The target is the type III chaperone protein ShcF from Lonsdalea.

Target sequence: MLNEKFHAISRAIIQRYQPGELPPPRPEEDLYRLVFDHDLHIHLIGSQPGYLNIVATFVAPHAWRTPEGFQALLAENVFSLRHPAITLGYDSPSKKMVLYARQPLEELSAELAVKTFHEFLTRADAYCCGTSLPTVDQSDESPSHRHAGLQRVSKKA

Starting minibinder sequence: GRHFLVNGRAAVVAVVLSSGEWVAHAFDRIEGKPYRIPIDSPDEAFENIDELLAASEPISYEEFIEAMEADGVEEEDKKMLIAFYLVKRNQQ

All structures and binding outcomes described here are computed predictions, and none comes from an experiment.

## Round 1: positions 79 and 84

Problem: What does p.Lys79Tyr/p.Phe84Tyr, in helix 3, do to the starting binder?

Solution: Predicted affinity is about the same, so the starting design stays. Tyr79 keeps the contact with target His41 and trades a hydrogen bond to the Asp39 backbone for packing against Thr57 and Lys96. Tyr84 retains target Leu31 and Ile45, reaches Ser47 and hydrogen-bonds to Asp30. The added contacts bring no net gain.

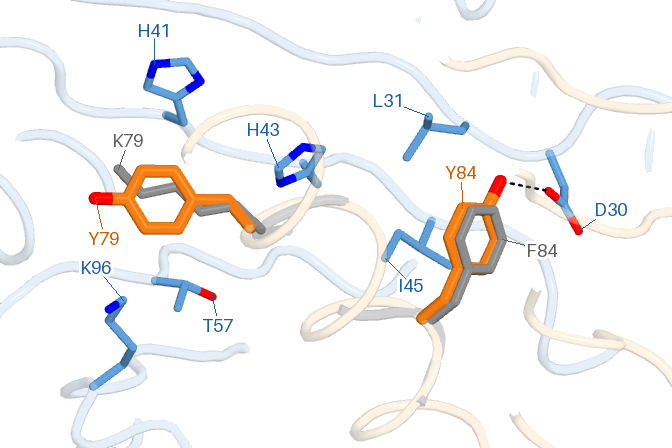
Binder p.Lys79Tyr/p.Phe84Tyr, with old side chains gray, new ones orange, and target residues including Asp30, His41 and Lys96 blue. These views use one predicted model apiece and draw its polar contacts as dashes; the text follows the consensus of the predictions, so the two can differ.

## Round 2: positions 79 and 83

Problem: How does p.Lys79Ser/p.Ala83Thr, in the same helix, fare?

Solution: Predicted affinity hardly moves, and neither substitution is kept. The short Ser79 loses lysine's contacts with target Asp39 and His41. Thr83 preserves alanine's packing against target His43 and Val55, adding Ile45 and a hydrogen bond to His43. Gains and losses may cancel.

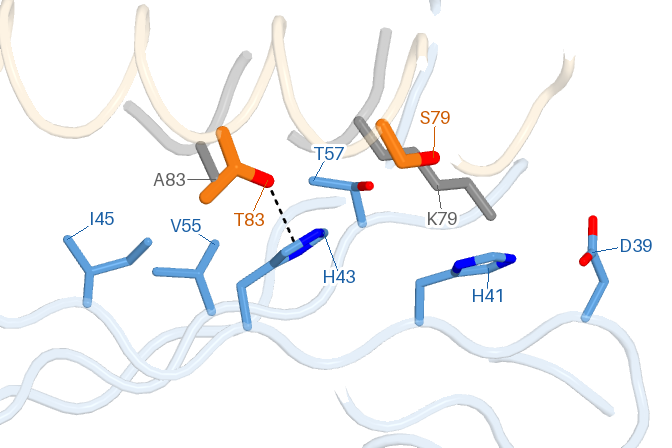
Binder p.Lys79Ser/p.Ala83Thr with target Asp39, His41, His43 and Val55.

## Round 3: positions 62 and 83

Problem: What follows from p.Glu62Val/p.Ala83Met?

Solution: The variant is far less likely to bind, by the model, and is dropped. No reliable pose emerges. Glu62, in helix 2, only grazes target Pro93, whereas Ala83 sits against target His43 and Val55. Methionine may be too long for that space, though its effect is not isolated.

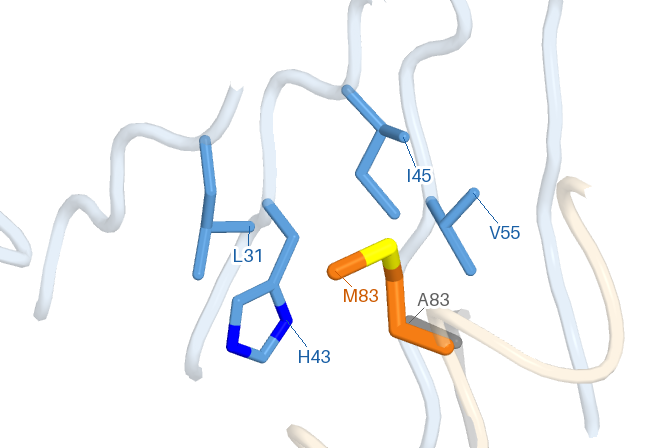
Binder p.Ala83Met overlaid on the earlier pose, beside target His43, Ile45 and Val55.

## Round 4: positions 29 and 87

Problem: What is the effect of p.Arg29His/p.Val87Phe?

Solution: Predicted affinity falls sharply, and the pair is discarded. In the starting binder, loop residue Arg29 forms a salt bridge with target Asp30, and Val87 in helix 3 rests on target Ile45 and Asn53. A phenyl ring could crowd that patch, but the variant cannot be placed with confidence.

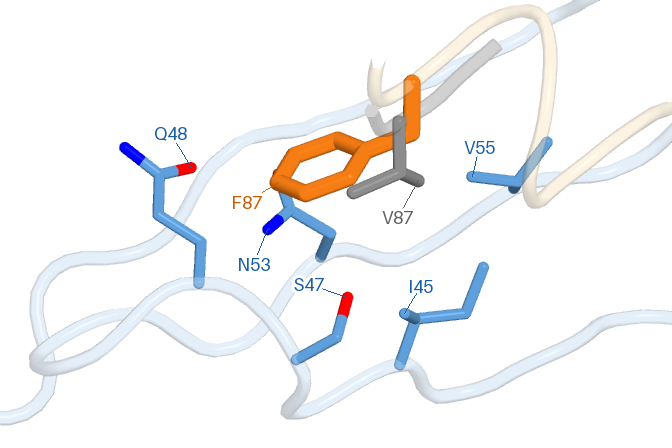
Binder p.Val87Phe near target Ile45, Gln48 and Asn53.

## Round 5: positions 87 and 91

Problem: How does the binder respond to p.Val87Ser/p.Gln91Leu?

Solution: The pair is predicted to impair binding severely and is rejected. The bound arrangement is uncertain. Small, polar serine probably covers target Ile45 less well than valine, while leucine removes the amide from a loop residue that lies against target Gln48. Either could contribute.

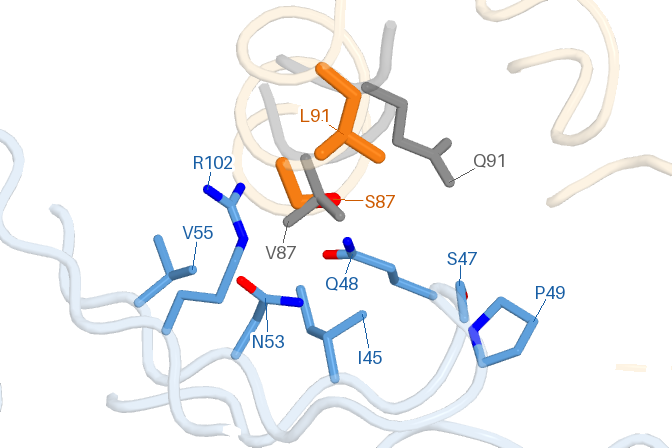
Binder p.Val87Ser/p.Gln91Leu with target Ile45, Gln48 and Asn53.

## Round 6: positions 79 and 84

Problem: What happens with p.Lys79Tyr/p.Phe84Trp?

Solution: Predicted affinity is lower, so the starting design stands. Tyr79 packs as in round 1, and only position 84 distinguishes the two variants. Trp84 touches target Asp30, Leu31, Ile45 and Ser47, as Tyr84 does, but lacks its hydrogen bond. The larger ring may fit less comfortably than phenylalanine or tyrosine.

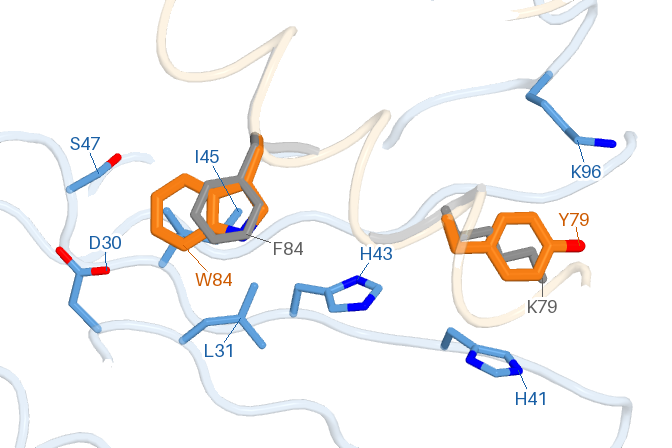
Binder p.Lys79Tyr/p.Phe84Trp beside target Leu31, His41, Ile45 and Lys96.

## Round 7: positions 4 and 75

Problem: Does p.Phe4Leu/p.Glu75Lys alter the prediction?

Solution: Expected affinity is essentially unchanged, and the pair is not retained. In a binder loop, Leu4 packs against target Val153, which phenylalanine only brushes. The charge reversal in helix 3 exchanges a salt bridge to target Lys96 for one to Asp39, perhaps compensating. Binder Glu76 also loses its bridge to target Arg33.

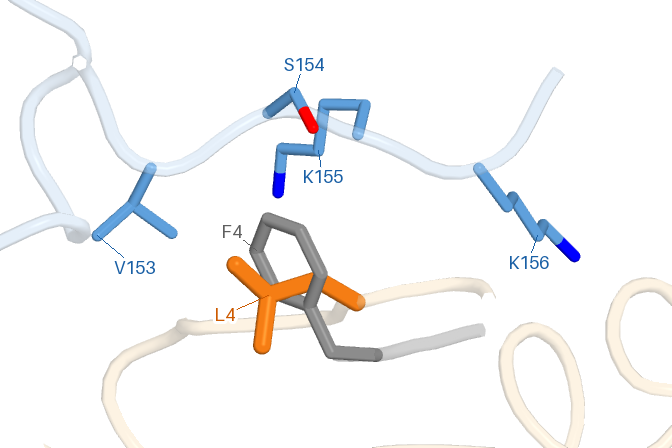
Binder p.Phe4Leu alongside target Val153 through Lys156.

## Round 8: positions 61 and 76

Problem: What comes of p.Tyr61His/p.Glu76Tyr?

Solution: These substitutions are expected to reduce affinity greatly and are set aside. Tyr61, in helix 2, hydrogen-bonds to target Asp91 and lies against Pro93, while Glu76, in helix 3, pairs with target Arg33. Histidine has less reach and tyrosine lacks the negative charge, so both sites may suffer, though no dependable pose shows this.

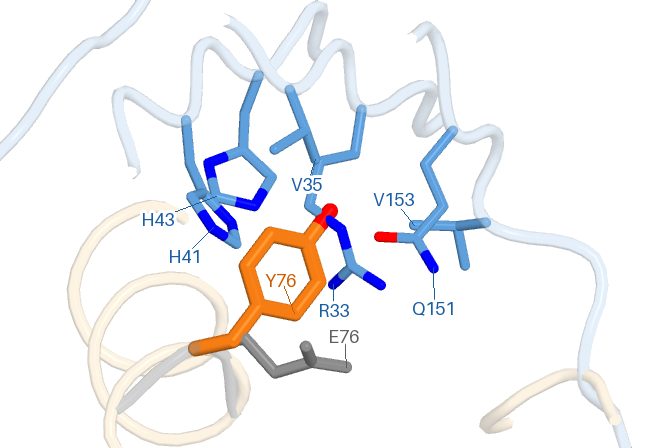
Binder p.Glu76Tyr overlaid on the earlier pose, near target Arg33, His41 and His43.

## Round 9: positions 65 and 86

Problem: How does p.Ile65Val/p.Leu86Gln compare with the best design so far?

Solution: Its predicted affinity is far lower, and the starting design remains. Ile65, in helix 2, contacts target Pro93 and Ser94, and Leu86, in helix 3, covers target Val98. Shortening one and making the other polar could weaken hydrophobic packing, but the model settles on no convincing complex.

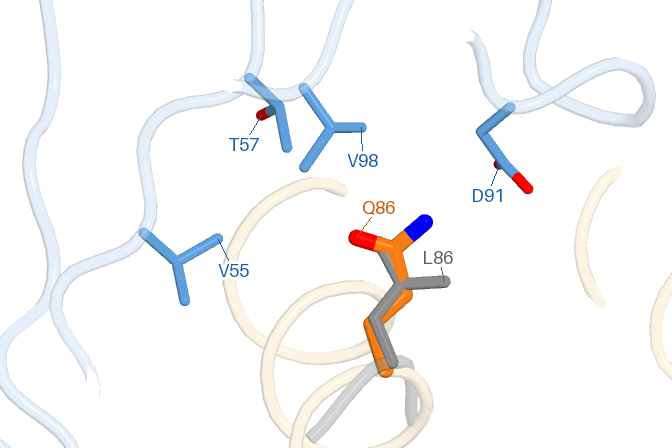
Binder p.Leu86Gln overlaid on the earlier pose, with target Val55, Thr57 and Val98.

## Round 10: positions 46 and 62

Problem: What does p.Phe46Ser/p.Glu62Gln do?

Solution: Predicted affinity rises, making this the best design so far. Neutral Gln62 packs against target Pro93, which glutamate scarcely reaches, and an amide may be easier to settle beside that nonpolar ring. Position 46, in helix 1, has no stable target contact before or after. Neither substitution can be credited alone.

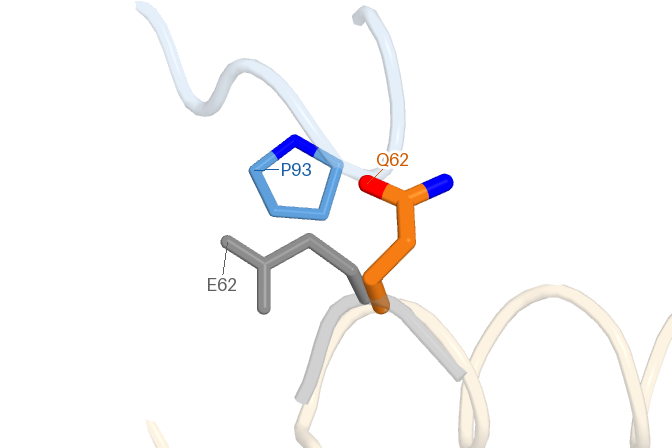
Binder p.Glu62Gln beside target Pro93.

## Round 11: positions 4 and 46

Problem: On this new background, how does p.Phe4Val/p.Ser46Phe fare?

Solution: It is predicted to improve binding, and both substitutions carry forward alongside Gln62. Val4, like the phenylalanine it replaces, only skims target Lys156, and the restored Phe46 just brushes target Ala157. Such faint contacts do not explain the gain.

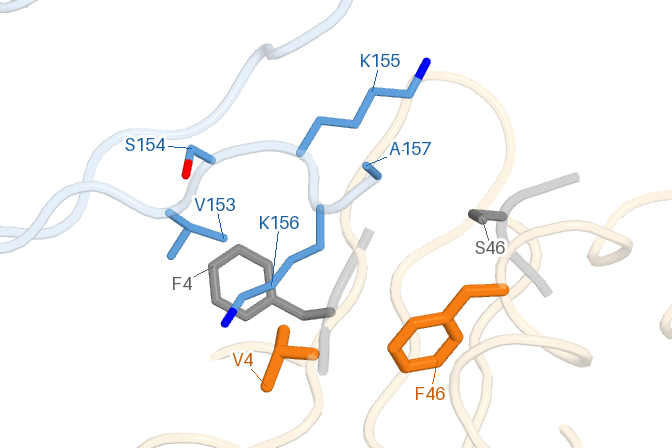
Binder p.Phe4Val/p.Ser46Phe with target Val153 through Ala157.

## Round 12: positions 29 and 86

Problem: What results from p.Arg29His/p.Leu86Val?

Solution: Predicted affinity is higher, and this becomes the best design so far. Arg29 by now only grazes target Glu28, Asp30 and Ser47, whereas His29 rests against Ser47. Val86 stays hydrophobic, keeping target Val98 and adding Tyr100. Binder Ile82, Phe84 and Asn90 gain contacts with target Thr57, Ser47 and Tyr100, respectively. Together, the shorter side chains may let helix 3 sit more snugly.

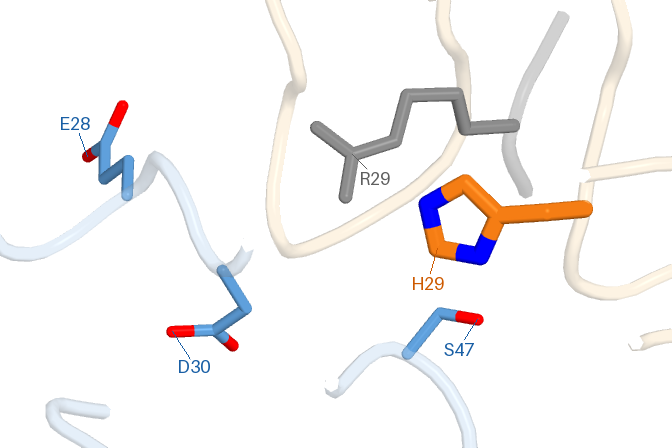
Binder p.Arg29His near target Glu28, Asp30 and Ser47.

## Round 13: positions 5 and 84

Problem: How does p.Leu5Glu/p.Phe84Gln affect the design?

Solution: Predicted affinity falls, and neither is kept. Gln84 still touches target Ile45 and hydrogen-bonds to Ser47, but loses Leu31, and the binder shifts. In strand 1, Glu5 loses leucine's slight contact with target Glu29. Lost aromatic packing is a plausible cause, although an added negative charge near an acidic target loop could also matter.

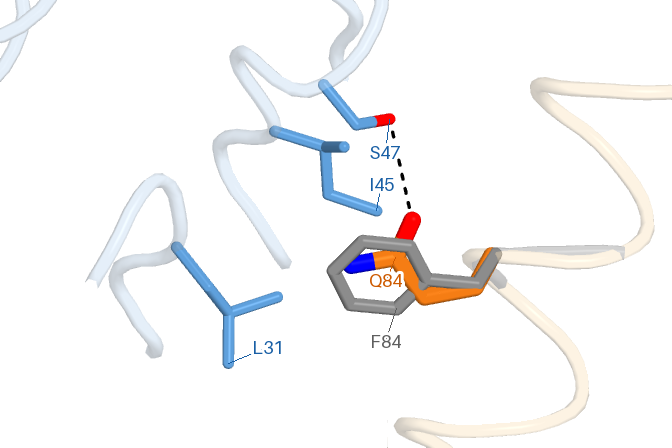
Binder p.Phe84Gln with target Leu31, Ile45 and Ser47.

## Round 14: positions 75 and 87

Problem: What is predicted for p.Glu75Tyr/p.Val87Lys?

Solution: By the model, this variant is much less likely to bind, so it is dropped. It has no trustworthy pose. Tyrosine cannot reproduce the salt bridge to target Lys96, and lysine brings a long, charged chain to where valine meets target Ile45 and Asn53. Both may be costly.

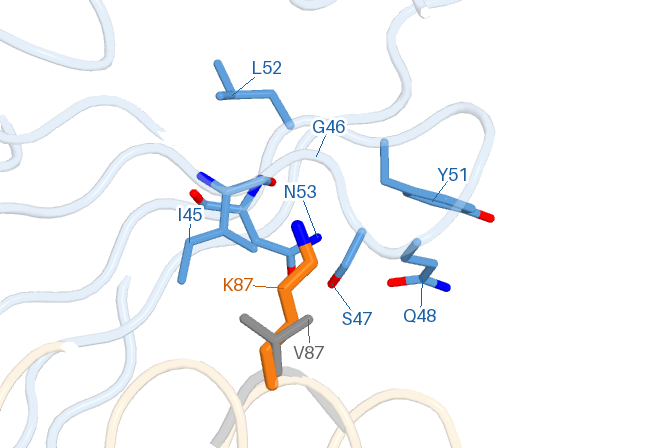
Binder p.Val87Lys overlaid on the earlier pose, among target Ile45, Gln48 and Asn53.

## Round 15: positions 87 and 91

Problem: Where does p.Val87Phe/p.Gln91Ser lead?

Solution: The pair is expected to reduce affinity steeply and is discarded. Its placement is unresolved, but serine may lose glutamine's contact with target Gln48. Phe87 is shared with round 4, which strengthens the suspicion that a ring is too bulky against target Ile45 and Asn53.

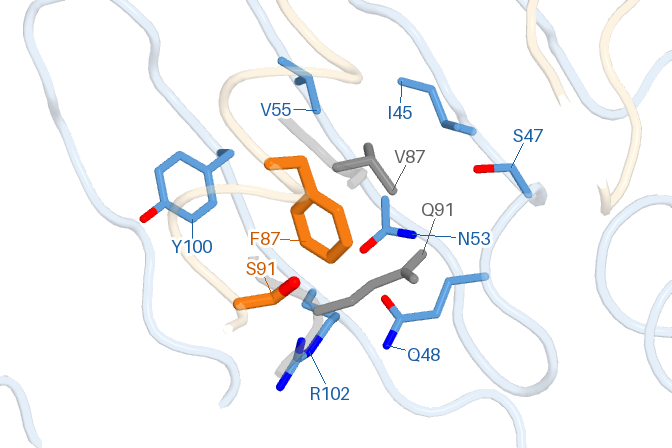
Binder p.Val87Phe/p.Gln91Ser beside target Ile45, Gln48 and Asn53.

## Round 16: positions 6 and 62

Problem: What is the outcome of p.Val6Glu/p.Gln62Glu?

Solution: Predicted affinity holds about level, and the best design so far stays. Position 6, in strand 1, remains at the fringe of target Glu28 and Glu29. Glu62 keeps glutamine's packing against target Pro93, suggesting that the amide is not essential here.

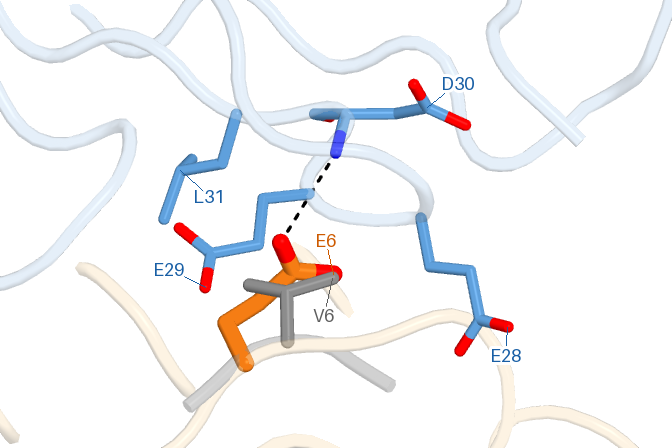
Binder p.Val6Glu near target Glu28 through Leu31.

## Round 17: positions 83 and 87

Problem: How does p.Ala83Thr/p.Val87Glu turn out?

Solution: It is predicted to impair binding greatly and is not adopted. No clear binding mode appears. Threonine against target His43 and Val55 is tolerated in round 2, so suspicion falls on Glu87, which would put a charge against the target's nonpolar Ile45.

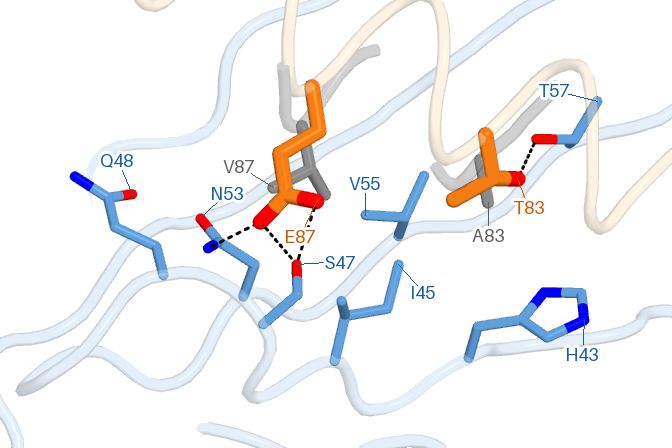
Binder p.Ala83Thr/p.Val87Glu with target His43, Ile45, Asn53 and Val55.

## The best design and what ShcF favors

The best design overall comes from round 12. It differs from the start by p.Phe4Val/p.Arg29His/p.Glu62Gln/p.Leu86Val, and its predicted affinity is far higher.

Final sequence: GRHVLVNGRAAVVAVVLSSGEWVAHAFDHIEGKPYRIPIDSPDEAFENIDELLAASEPISYQEFIEAMEADGVEEEDKKMLIAFYVVKRNQQ

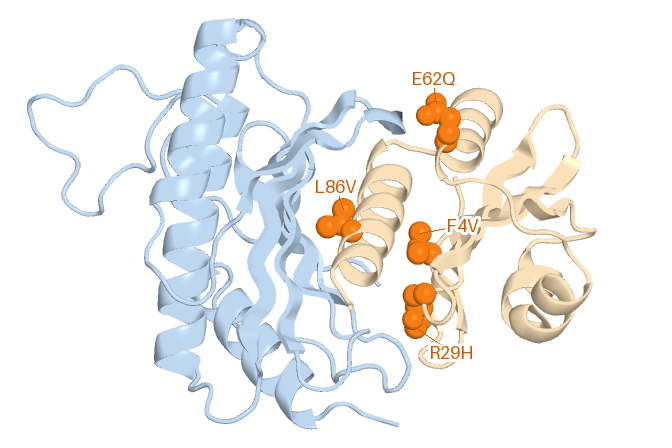
The final complex, with the target pale blue, the binder pale orange and side chains that differ from the start as orange spheres.

The predictions favor a largely hydrophobic face on binder helix 3, laid across the target's strands. Met80 and Phe84 cover target Leu31, Ala83 meets target His43 and Val55, Val86 touches target Val98 and Tyr100, and Val87 sits on target Ile45 and Asn53. The apparent preferences are a small residue at 83, a single aromatic ring at 84 and compact nonpolar side chains at 86 and 87, with Val86 favored in combination with His29.

Around this core, the favored design keeps Tyr61 hydrogen-bonded to target Asp91, Ile65 against target Pro93, and the acidic Glu75 and Glu76 paired with target Lys96 and Arg33. Binder position 79 seems more permissive.

Since substitutions come in pairs, individual effects remain inferences. The predictions argue against methionine at binder position 83, tryptophan or glutamine at 84, glutamine at 86, and disturbing Tyr61 and Glu76 together. Most consistently, they disfavor bulky, polar or charged replacements for Val87.